A lone cysteine, set in a loop near several arginines, marks the site on arsenate reductase from Actinomycetes that a 77-residue helical minibinder is designed to cover. Every structure described here, like every gain, loss or tie, is computed rather than measured.

Target sequence: MTTVLHNKACSTSRAALETASDVGVDVEIHDYLKQPLSAEQLRELIGKLEDPVTDLVRRDPYFKSLGLSDADVQSEDQVIALLVEHPRLMQRPVLVKGDRAIIGRPKDRVAPFLAD

Starting binder sequence: EEEVEEFLDMAEDLMETADEEGEVDDAQAREVGRRYRHYLRNGIADPELRRIFRFYRRELREYARRFPILRKIGLHQ

Predicted starting complex, target first:
Amino acid sequence: MTTVLHNKACSTSRAALETASDVGVDVEIHDYLKQPLSAEQLRELIGKLEDPVTDLVRRDPYFKSLGLSDADVQSEDQVIALLVEHPRLMQRPVLVKGDRAIIGRPKDRVAPFLAD
Amino acid sequence: EEEVEEFLDMAEDLMETADEEGEVDDAQAREVGRRYRHYLRNGIADPELRRIFRFYRRELREYARRFPILRKIGLHQ
Repeated sequence: MTTVLHNKACSTSRAALETASDVGVDVEIHDYLKQPLSAEQLRELIGKLEDPVTDLVRRDPYFKSLGLSDADVQSEDQVIALLVEHPRLMQRPVLVKGDRAIIGRPKDRVAPFLAD
Repeated sequence: EEEVEEFLDMAEDLMETADEEGEVDDAQAREVGRRYRHYLRNGIADPELRRIFRFYRRELREYARRFPILRKIGLHQ
């Protein structure tokens, strides 16, 4: 079973769902803004992640509005704390399958991940 | 309040696709522009969301320099 951590307002996140449909793979959709991940869930996710943990934190205008900089995003513990406090900072989509997880960016990463 | 947060998500998606693809989708731009002009005219009641909006406004102005359609729909303001 593959879970997609999803934000419907994000076109790249929607593209992951389209790719799953195109290749015939059923996915479970997790709207992480409505049901934020706990520290324990984030720790479990990070243990599976094949991308750098610090890539889970978006460096967008919202990040800047919080007075944050890259210095605030150096360790797993810092990433977990930020994402528990500010779920909107989470990079999306994130695809989780078994013991593996990836950030679905660029979009062409998604189909190989789903097929494996 | 949720309406403003939705706008921020849409604006972020617009900026991400502009960076990744080097182009701006007309429909996406027009919808973002419509909501942006609404908030410029009418303000945002929640002080925290109003503060965050200013950070998005600053970034959107930079994109409006690079993409004429964004200037046409008012994001340079």

The binder's first helix runs a row of acidic side chains past that cysteine, Cys10, and the target's Arg58, Arg88, Arg92 and Arg105. Its third helix lies against target Pro61, Tyr62, Lys64 and Ser65. Each trial edits the running best, initially the starting binder, and is compared with it. Edits are carried forward only if the variant ranks higher.

## Trial 1: D25A

D25A removes the carboxylate from Asp25, a binder loop residue with no lasting contact with the target. The edit is predicted to be neutral and is not kept. Alanine makes no lasting contact either, which probably explains why the change matters so little.

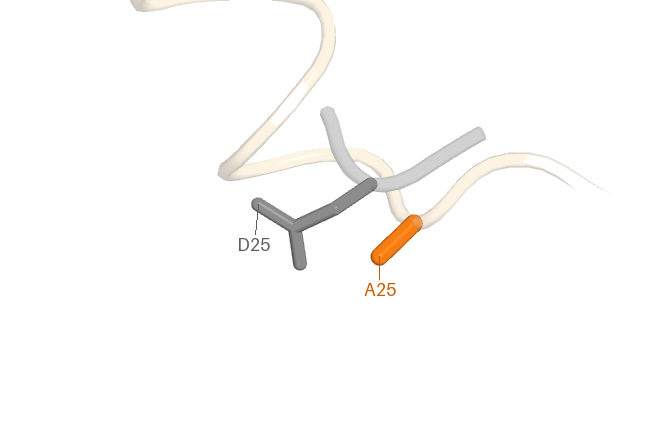
Close-up of D25A, with the old side chain gray and the new one orange; target residues, otherwise blue, are too distant to be drawn. These views use one predicted model apiece and draw its polar contacts as dashes; only those that persist from model to model count as bonds in the text.

## Trial 2: F55Q

Phe55, on the binder's third helix, rests against target Pro61, Lys64 and Ser65, and F55Q replaces its ring with a polar amide. The variant is predicted to bind much more weakly. Glutamine reaches the same three residues, so the list of partners does not explain the loss. A broad, rigid ring probably covers this surface better than a flexible side chain that must give up water to lie there.

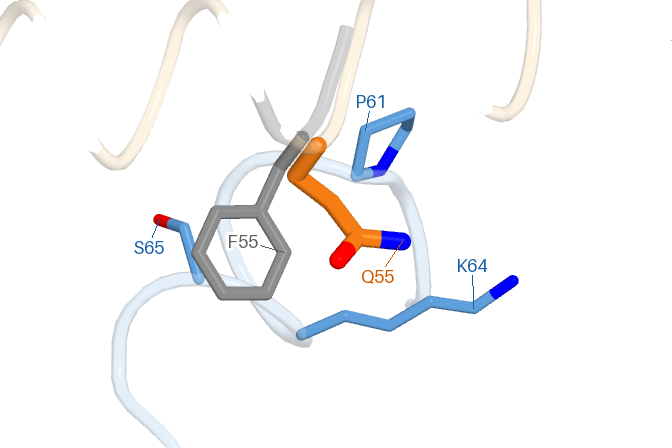
F55Q beside target Pro61, Lys64 and Ser65.

## Trial 3: F55Q and Y56M

F55Q now comes with Y56M, which replaces the neighboring binder tyrosine that lies against target Pro61 and Tyr62. The pair ranks far lower. Gln55 touches target Pro61 and Lys64 but not Ser65, and Met56 keeps only Pro61. The loss of aromatic packing is a likely cause, but since F55Q is strongly unfavorable alone, the share due to Y56M is unknown.

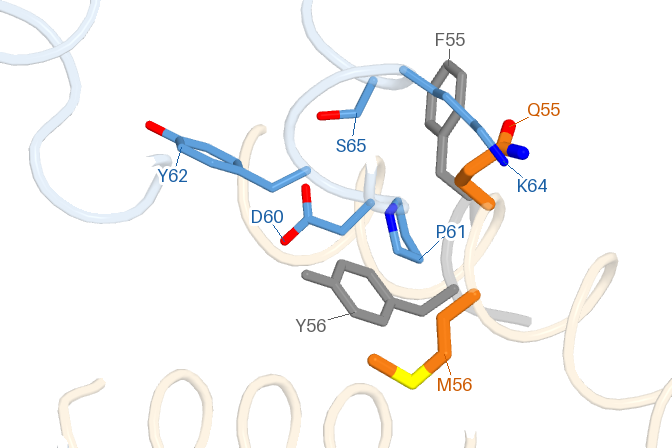
F55Q and Y56M with target Asp60, Pro61, Tyr62, Lys64 and Ser65.

## Trial 4: F55V and E59D

F55V puts a small, branched side chain in place of the same phenylalanine. E59D shortens binder Glu59, one helical turn away, which touches target Pro61 and forms a salt bridge with Lys64. Together they are predicted to impair binding. Asp59 retains both partners, while Val55 reaches target Pro61 and Ser65 but misses Lys64. This suggests that position 55 needs size as well as hydrophobicity, though the two edits are not separated here.

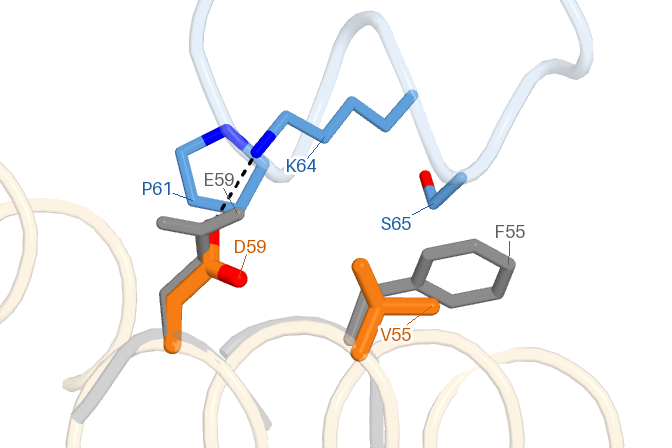
F55V and E59D facing target Pro61, Lys64 and Ser65.

## Trial 5: E12H

Glu12, on the binder's first helix, lies against two oppositely charged target residues, pairing with Arg58 while sitting close to the like charge of Asp60. E12H makes it a histidine, and the design ranks about the same, so the edit is dropped. His12 touches both residues and hydrogen-bonds to target Arg92, but Arg58 loses its salt bridges to binder positions 12 and 16. Relief from repulsion may be offset by lost attraction.

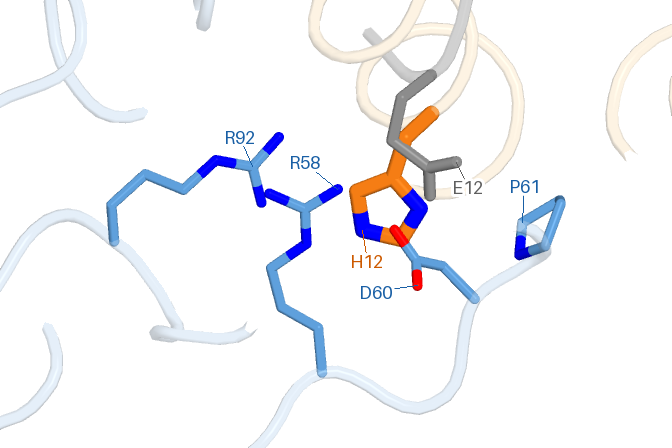
E12H among target Arg58, Asp60, Pro61 and Arg92.

## Trial 6: I52K and Y56E

I52K and Y56E place charges on the binder's third helix, where Ile52 touches target Tyr62 and Tyr56 touches both Pro61 and Tyr62. The combination is predicted to be strongly deleterious. The binder can no longer be placed reliably on the target, so no new contacts can be described. Burying charges against proline and tyrosine rings is probably costly, but neither edit can be singled out.

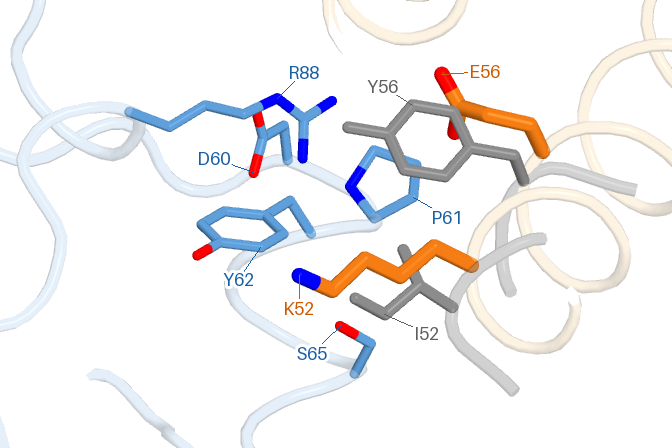
I52K and Y56E with target Asp60, Pro61, Tyr62, Ser65 and Arg88.

## Trial 7: E5L

Near the start of the binder's first helix, Glu5 forms a salt bridge with target Arg88. E5L substitutes an uncharged leucine. This variant is predicted to bind more tightly and becomes the running best. Leu5 leans on Arg88, and binder Asp9 gains a hydrogen bond to target Asn7. Arginine offers a hydrocarbon stem as well as a charge, and covering it may be worth more than a salt bridge that competes with water.

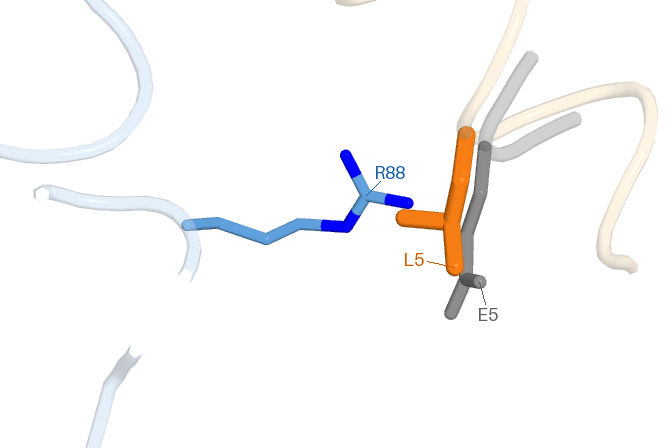
E5L next to target Arg88.

## Trial 8: L8F and Q28D

L8F enlarges Leu8 on the binder's first helix, and Q28D makes Gln28 on its second helix acidic. Neither original residue touches the target consistently. The pair is predicted to be beneficial, and both edits join E5L in the running best.

Asp28 hydrogen-bonds to target Ser11, while Phe8 still has no regular partner on the target. Binder Asp9 leaves target Ala9 but gains a salt bridge to Arg58, contact with Arg88 and a backbone hydrogen bond to Arg92. The new bond to Ser11 may help, or the larger ring may adjust how the first helix sits, so the credit belongs to the pair.

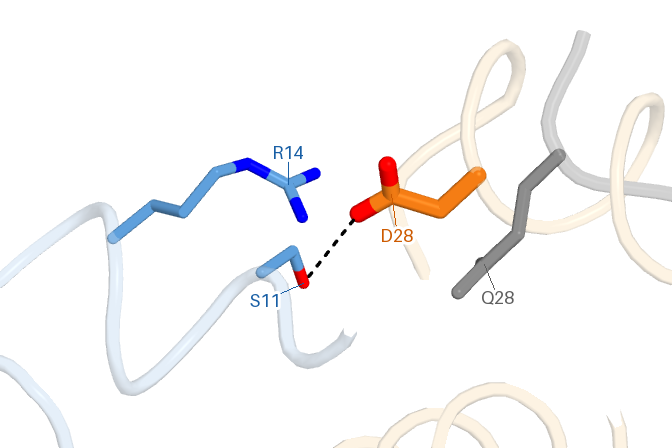
Q28D with target Ser11 and Arg14.

## Trial 9: D13W

In the running best, Asp13 on the binder's first helix touches target Cys10, hydrogen-bonds to the backbones and side chains of Ser11 and Thr12, and pairs with Arg105. D13W exchanges it for tryptophan. The design ranks far lower. Trp13 lies against Cys10 and Thr12 but makes none of those polar bonds. Target Ser11 and Thr12 begin a helix, where free backbone NH groups typically welcome an anion, and an indole probably cannot fill that role.

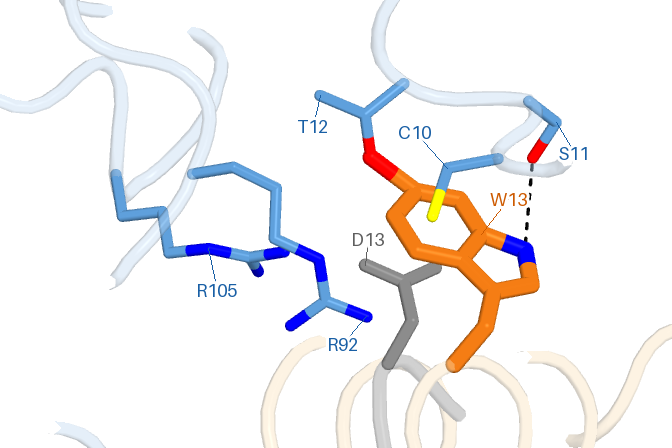
D13W with target Cys10, Ser11, Thr12, Arg92 and Arg105.

## Trial 10: D13N and Y56R

D13N turns that hydrogen-bonded aspartate into a neutral amide of similar shape, while Y56R puts arginine where binder Tyr56 meets target Pro61 and Tyr62. These edits are predicted to impair binding severely, and the modelled complex is too uncertain to read contacts from. They may disturb both the anion site and the aromatic packing, so the trial cannot show whether asparagine alone would be tolerated.

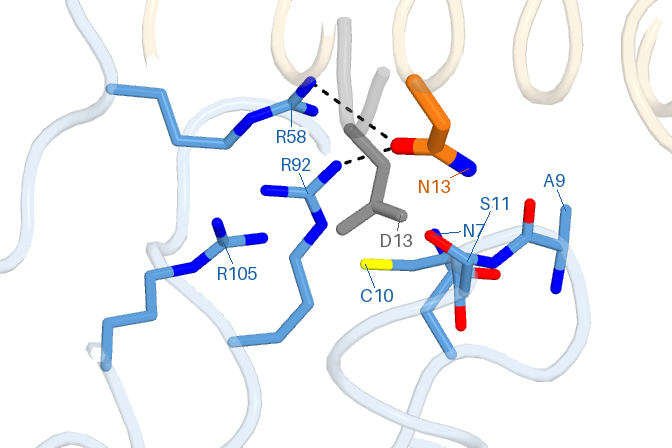
D13N amid target residues including Cys10, Ser11, Arg58, Arg92 and Arg105.

## Trial 11: D13M

D13M replaces binder Asp13, the partner of target Ser11, Thr12 and Arg105, with a flexible, nonpolar methionine. The variant is predicted to bind far more weakly. Met13 touches target Cys10 and Ser11 without the aspartate's polar bonds, and binder Asp9 loses contacts with the target's arginines. New salt bridges elsewhere do not appear to compensate. Since both a large ring and a pliable chain fare badly, the missing carboxylate is the likely common cause.

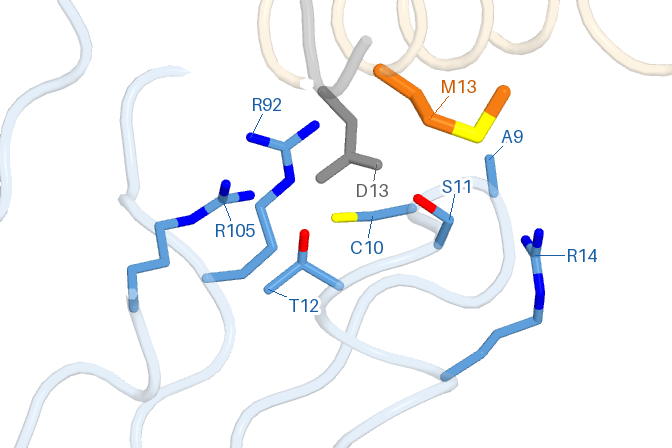
D13M amid target residues including Cys10, Ser11, Thr12 and Arg105.

## Trial 12: R51K

Arg51, on the binder's third helix, hydrogen-bonds to the backbone of target Ser65. R51K keeps the positive charge on a shorter side chain. The edit is predicted to be deleterious. Lys51 only grazes Ser65, and although binder Tyr56 gains a hydrogen bond to target Asp60, the backbone bond is gone. The reach and geometry of arginine seem to matter beyond its charge.

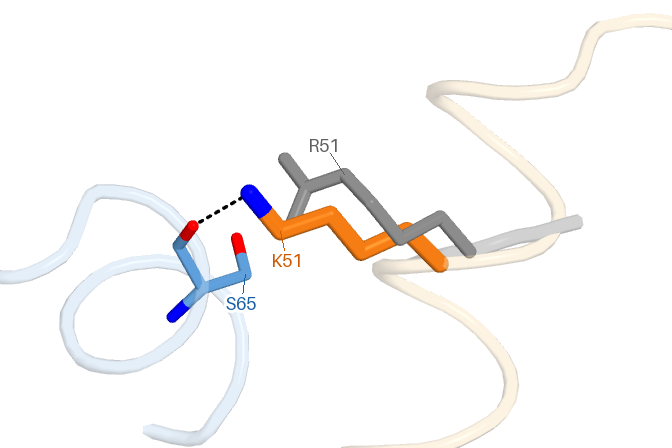
R51K beside target Ser65.

## Trial 13: E20M

Glu20, late in the binder's first helix, lies along target Arg105 and Pro106 and forms a salt bridge with the arginine. E20M removes its charge. Predicted binding is essentially unchanged, and the running best stands. Met20 keeps the packing, while binder Glu21 picks up contacts with target Pro106 and the Lys107 backbone, which may make up for the lost bridge.

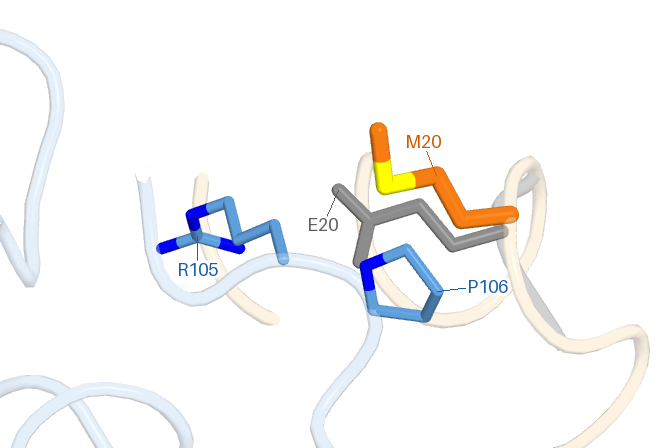
E20M against target Arg105 and Pro106.

## Trial 14: E12S

Binder Glu12 still presses close to target Asp60 in the running best, now without a steady salt bridge to Arg58. E12S trades it for a small, neutral serine. The edit is predicted to improve binding and is carried forward.

Ser12 hydrogen-bonds to both Arg58 and Asp60, and binder Thr17 and the backbone of Asp13 gain hydrogen bonds to target Arg105, although binder Glu16 now sits near the like charge of Asp60. Histidine also removes the negative charge at position 12, yet is neutral in the earlier background. Serine's advantage may therefore lie in a compact hydroxyl that can both donate and accept hydrogen bonds.

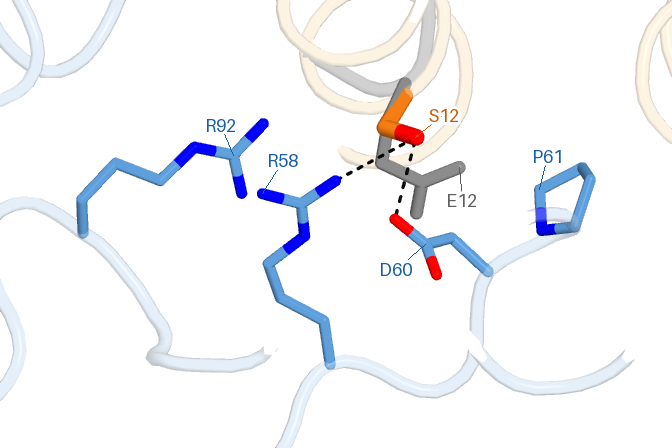
E12S among target Arg58, Asp60, Pro61 and Arg92.

## Trial 15: E1N

E1N neutralizes the side chain of binder Glu1, which has no persistent partner on the target. The variant ranks level with the running best and is set aside. Asn1 finds no partner either, as might be expected at a loose chain end.

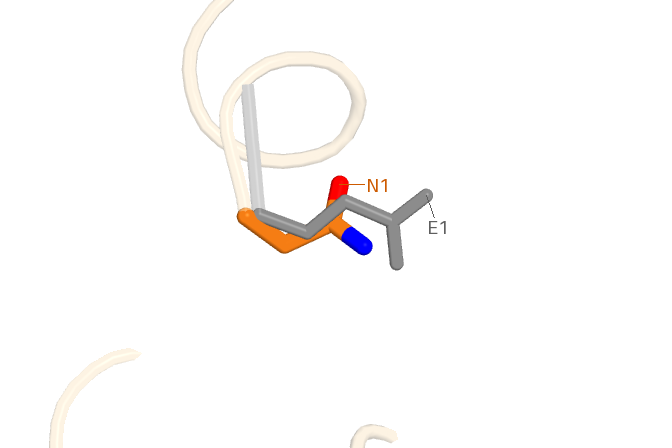
E1N, with no target residue near enough to draw.

## Trial 16: D25A

D25A returns in the updated binder, where the loop residue Asp25 still makes no sustained target contact. It is again predicted to be neutral and is not retained. Ala25 stays unengaged. Elsewhere, binder Glu21 gains bonds to target Lys107 and binder Thr17 loses its bond to target Arg105, shifts that may be minor or may cancel.

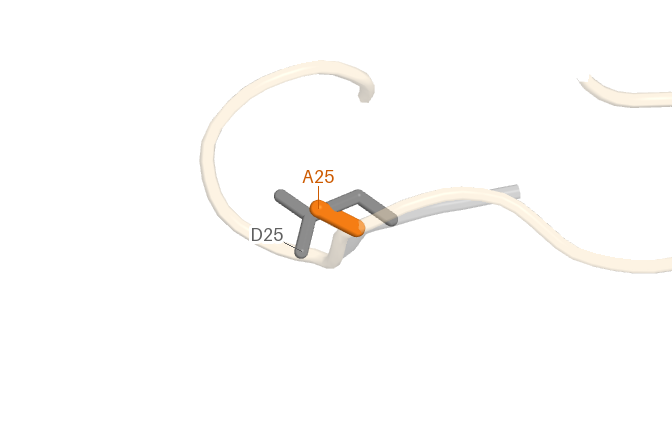
D25A, with no target residue within drawing distance.

## Trial 17: E21H

Glu21, on the binder's first helix, only brushes target Pro106 and Lys107. E21H gives it an imidazole ring. The design ranks neither higher nor lower, so glutamate stays. His21 settles against both residues, while binder Thr17 loses its hydrogen bond to target Arg105. Extra contact at this edge of the site seems to bring little net gain.

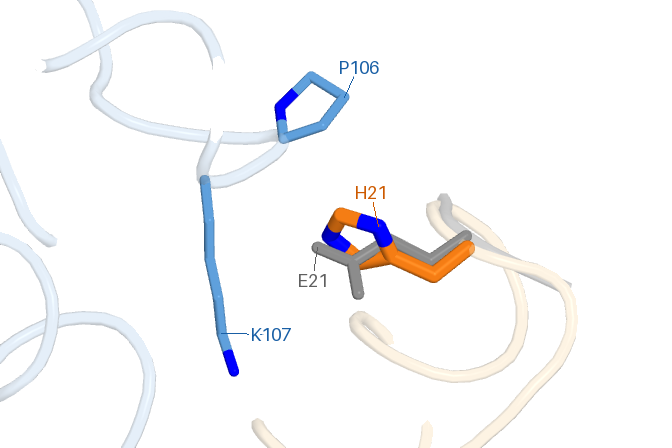
E21H beside target Pro106 and Lys107.

## Trial 18: T17V and E59D

T17V removes the hydroxyl with which Thr17, on the binder's first helix, bonds to target Thr12 and Arg105. E59D shortens binder Glu59, which touches target Pro61 and Lys64 and pairs with the lysine's charge. The combination is predicted to be neutral and is not adopted.

Val17 hardly reaches the threonine's partners, while Asp59 keeps the Pro61 contact and the salt bridge. Unless the edits offset each other, the threonine's bonds appear dispensable. The tolerance of E59D here also points to F55V as the likelier cause of the loss in trial 4.

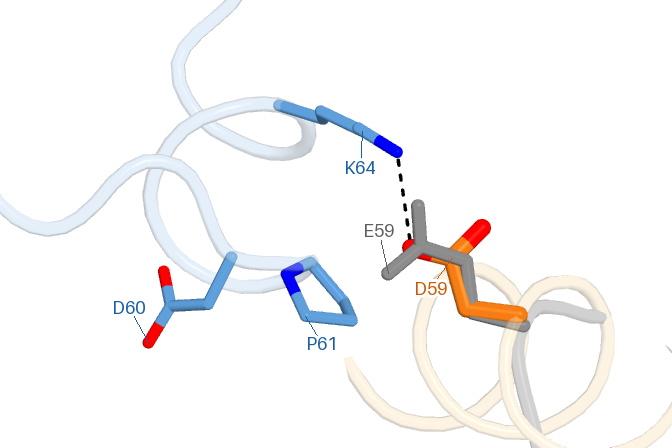
E59D with target Asp60, Pro61 and Lys64.

## The overall best design

The overall best is the variant from trial 14, carrying E5L, L8F, E12S and Q28D. It ranks far higher than the start, and its interface is predicted with confidence.

Final binder sequence: EEEVLEFFDMASDLMETADEEGEVDDADAREVGRRYRHYLRNGIADPELRRIFRFYRRELREYARRFPILRKIGLHQ

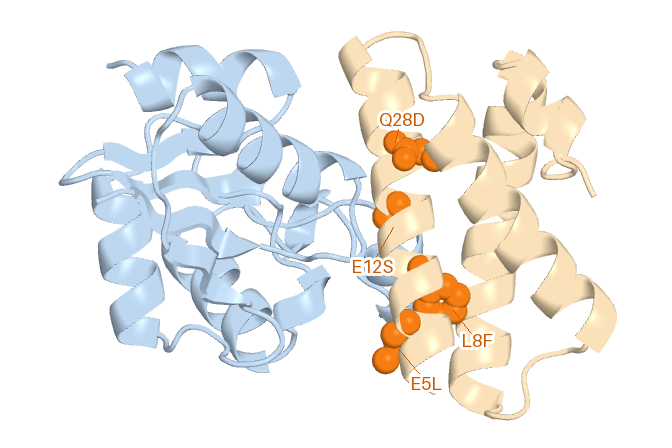
The whole final complex, with the target pale blue, the binder pale orange and the side chains that differ from the start as orange spheres.

## What the predictions favor

The predictions favor a binder anchored in two places. One anchor is an aspartate at binder position 13, beside target Cys10, where it accepts hydrogen bonds from Ser11 and Thr12 and pairs with Arg105. Binder Asp9 and Glu16 engage the surrounding arginines, though neither is tested by an edit. The other is the third helix's cover over target Pro61, Tyr62, Lys64 and Ser65. There the clearest preferences are for phenylalanine at binder position 55 and arginine at 51, while support for nonpolar Ile52 and aromatic Tyr56 comes only from combined edits.

Around these anchors, the predictions favor leucine at binder position 5 against target Arg88, a small hydroxyl at position 12 between target Arg58 and Asp60, and binder Phe8 together with Asp28. Binder positions 1, 17, 20, 21, 25 and 59 tolerate the substitutions tried. The changes to avoid are nonpolar replacements for Asp13, smaller or polar residues in place of Phe55, lysine in place of Arg51, and probably charges at positions 52 and 56. Although the site is rich in arginine, two of the favored edits remove a glutamate, so predicted binding appears to depend more on where each acid sits than on how many the binder carries.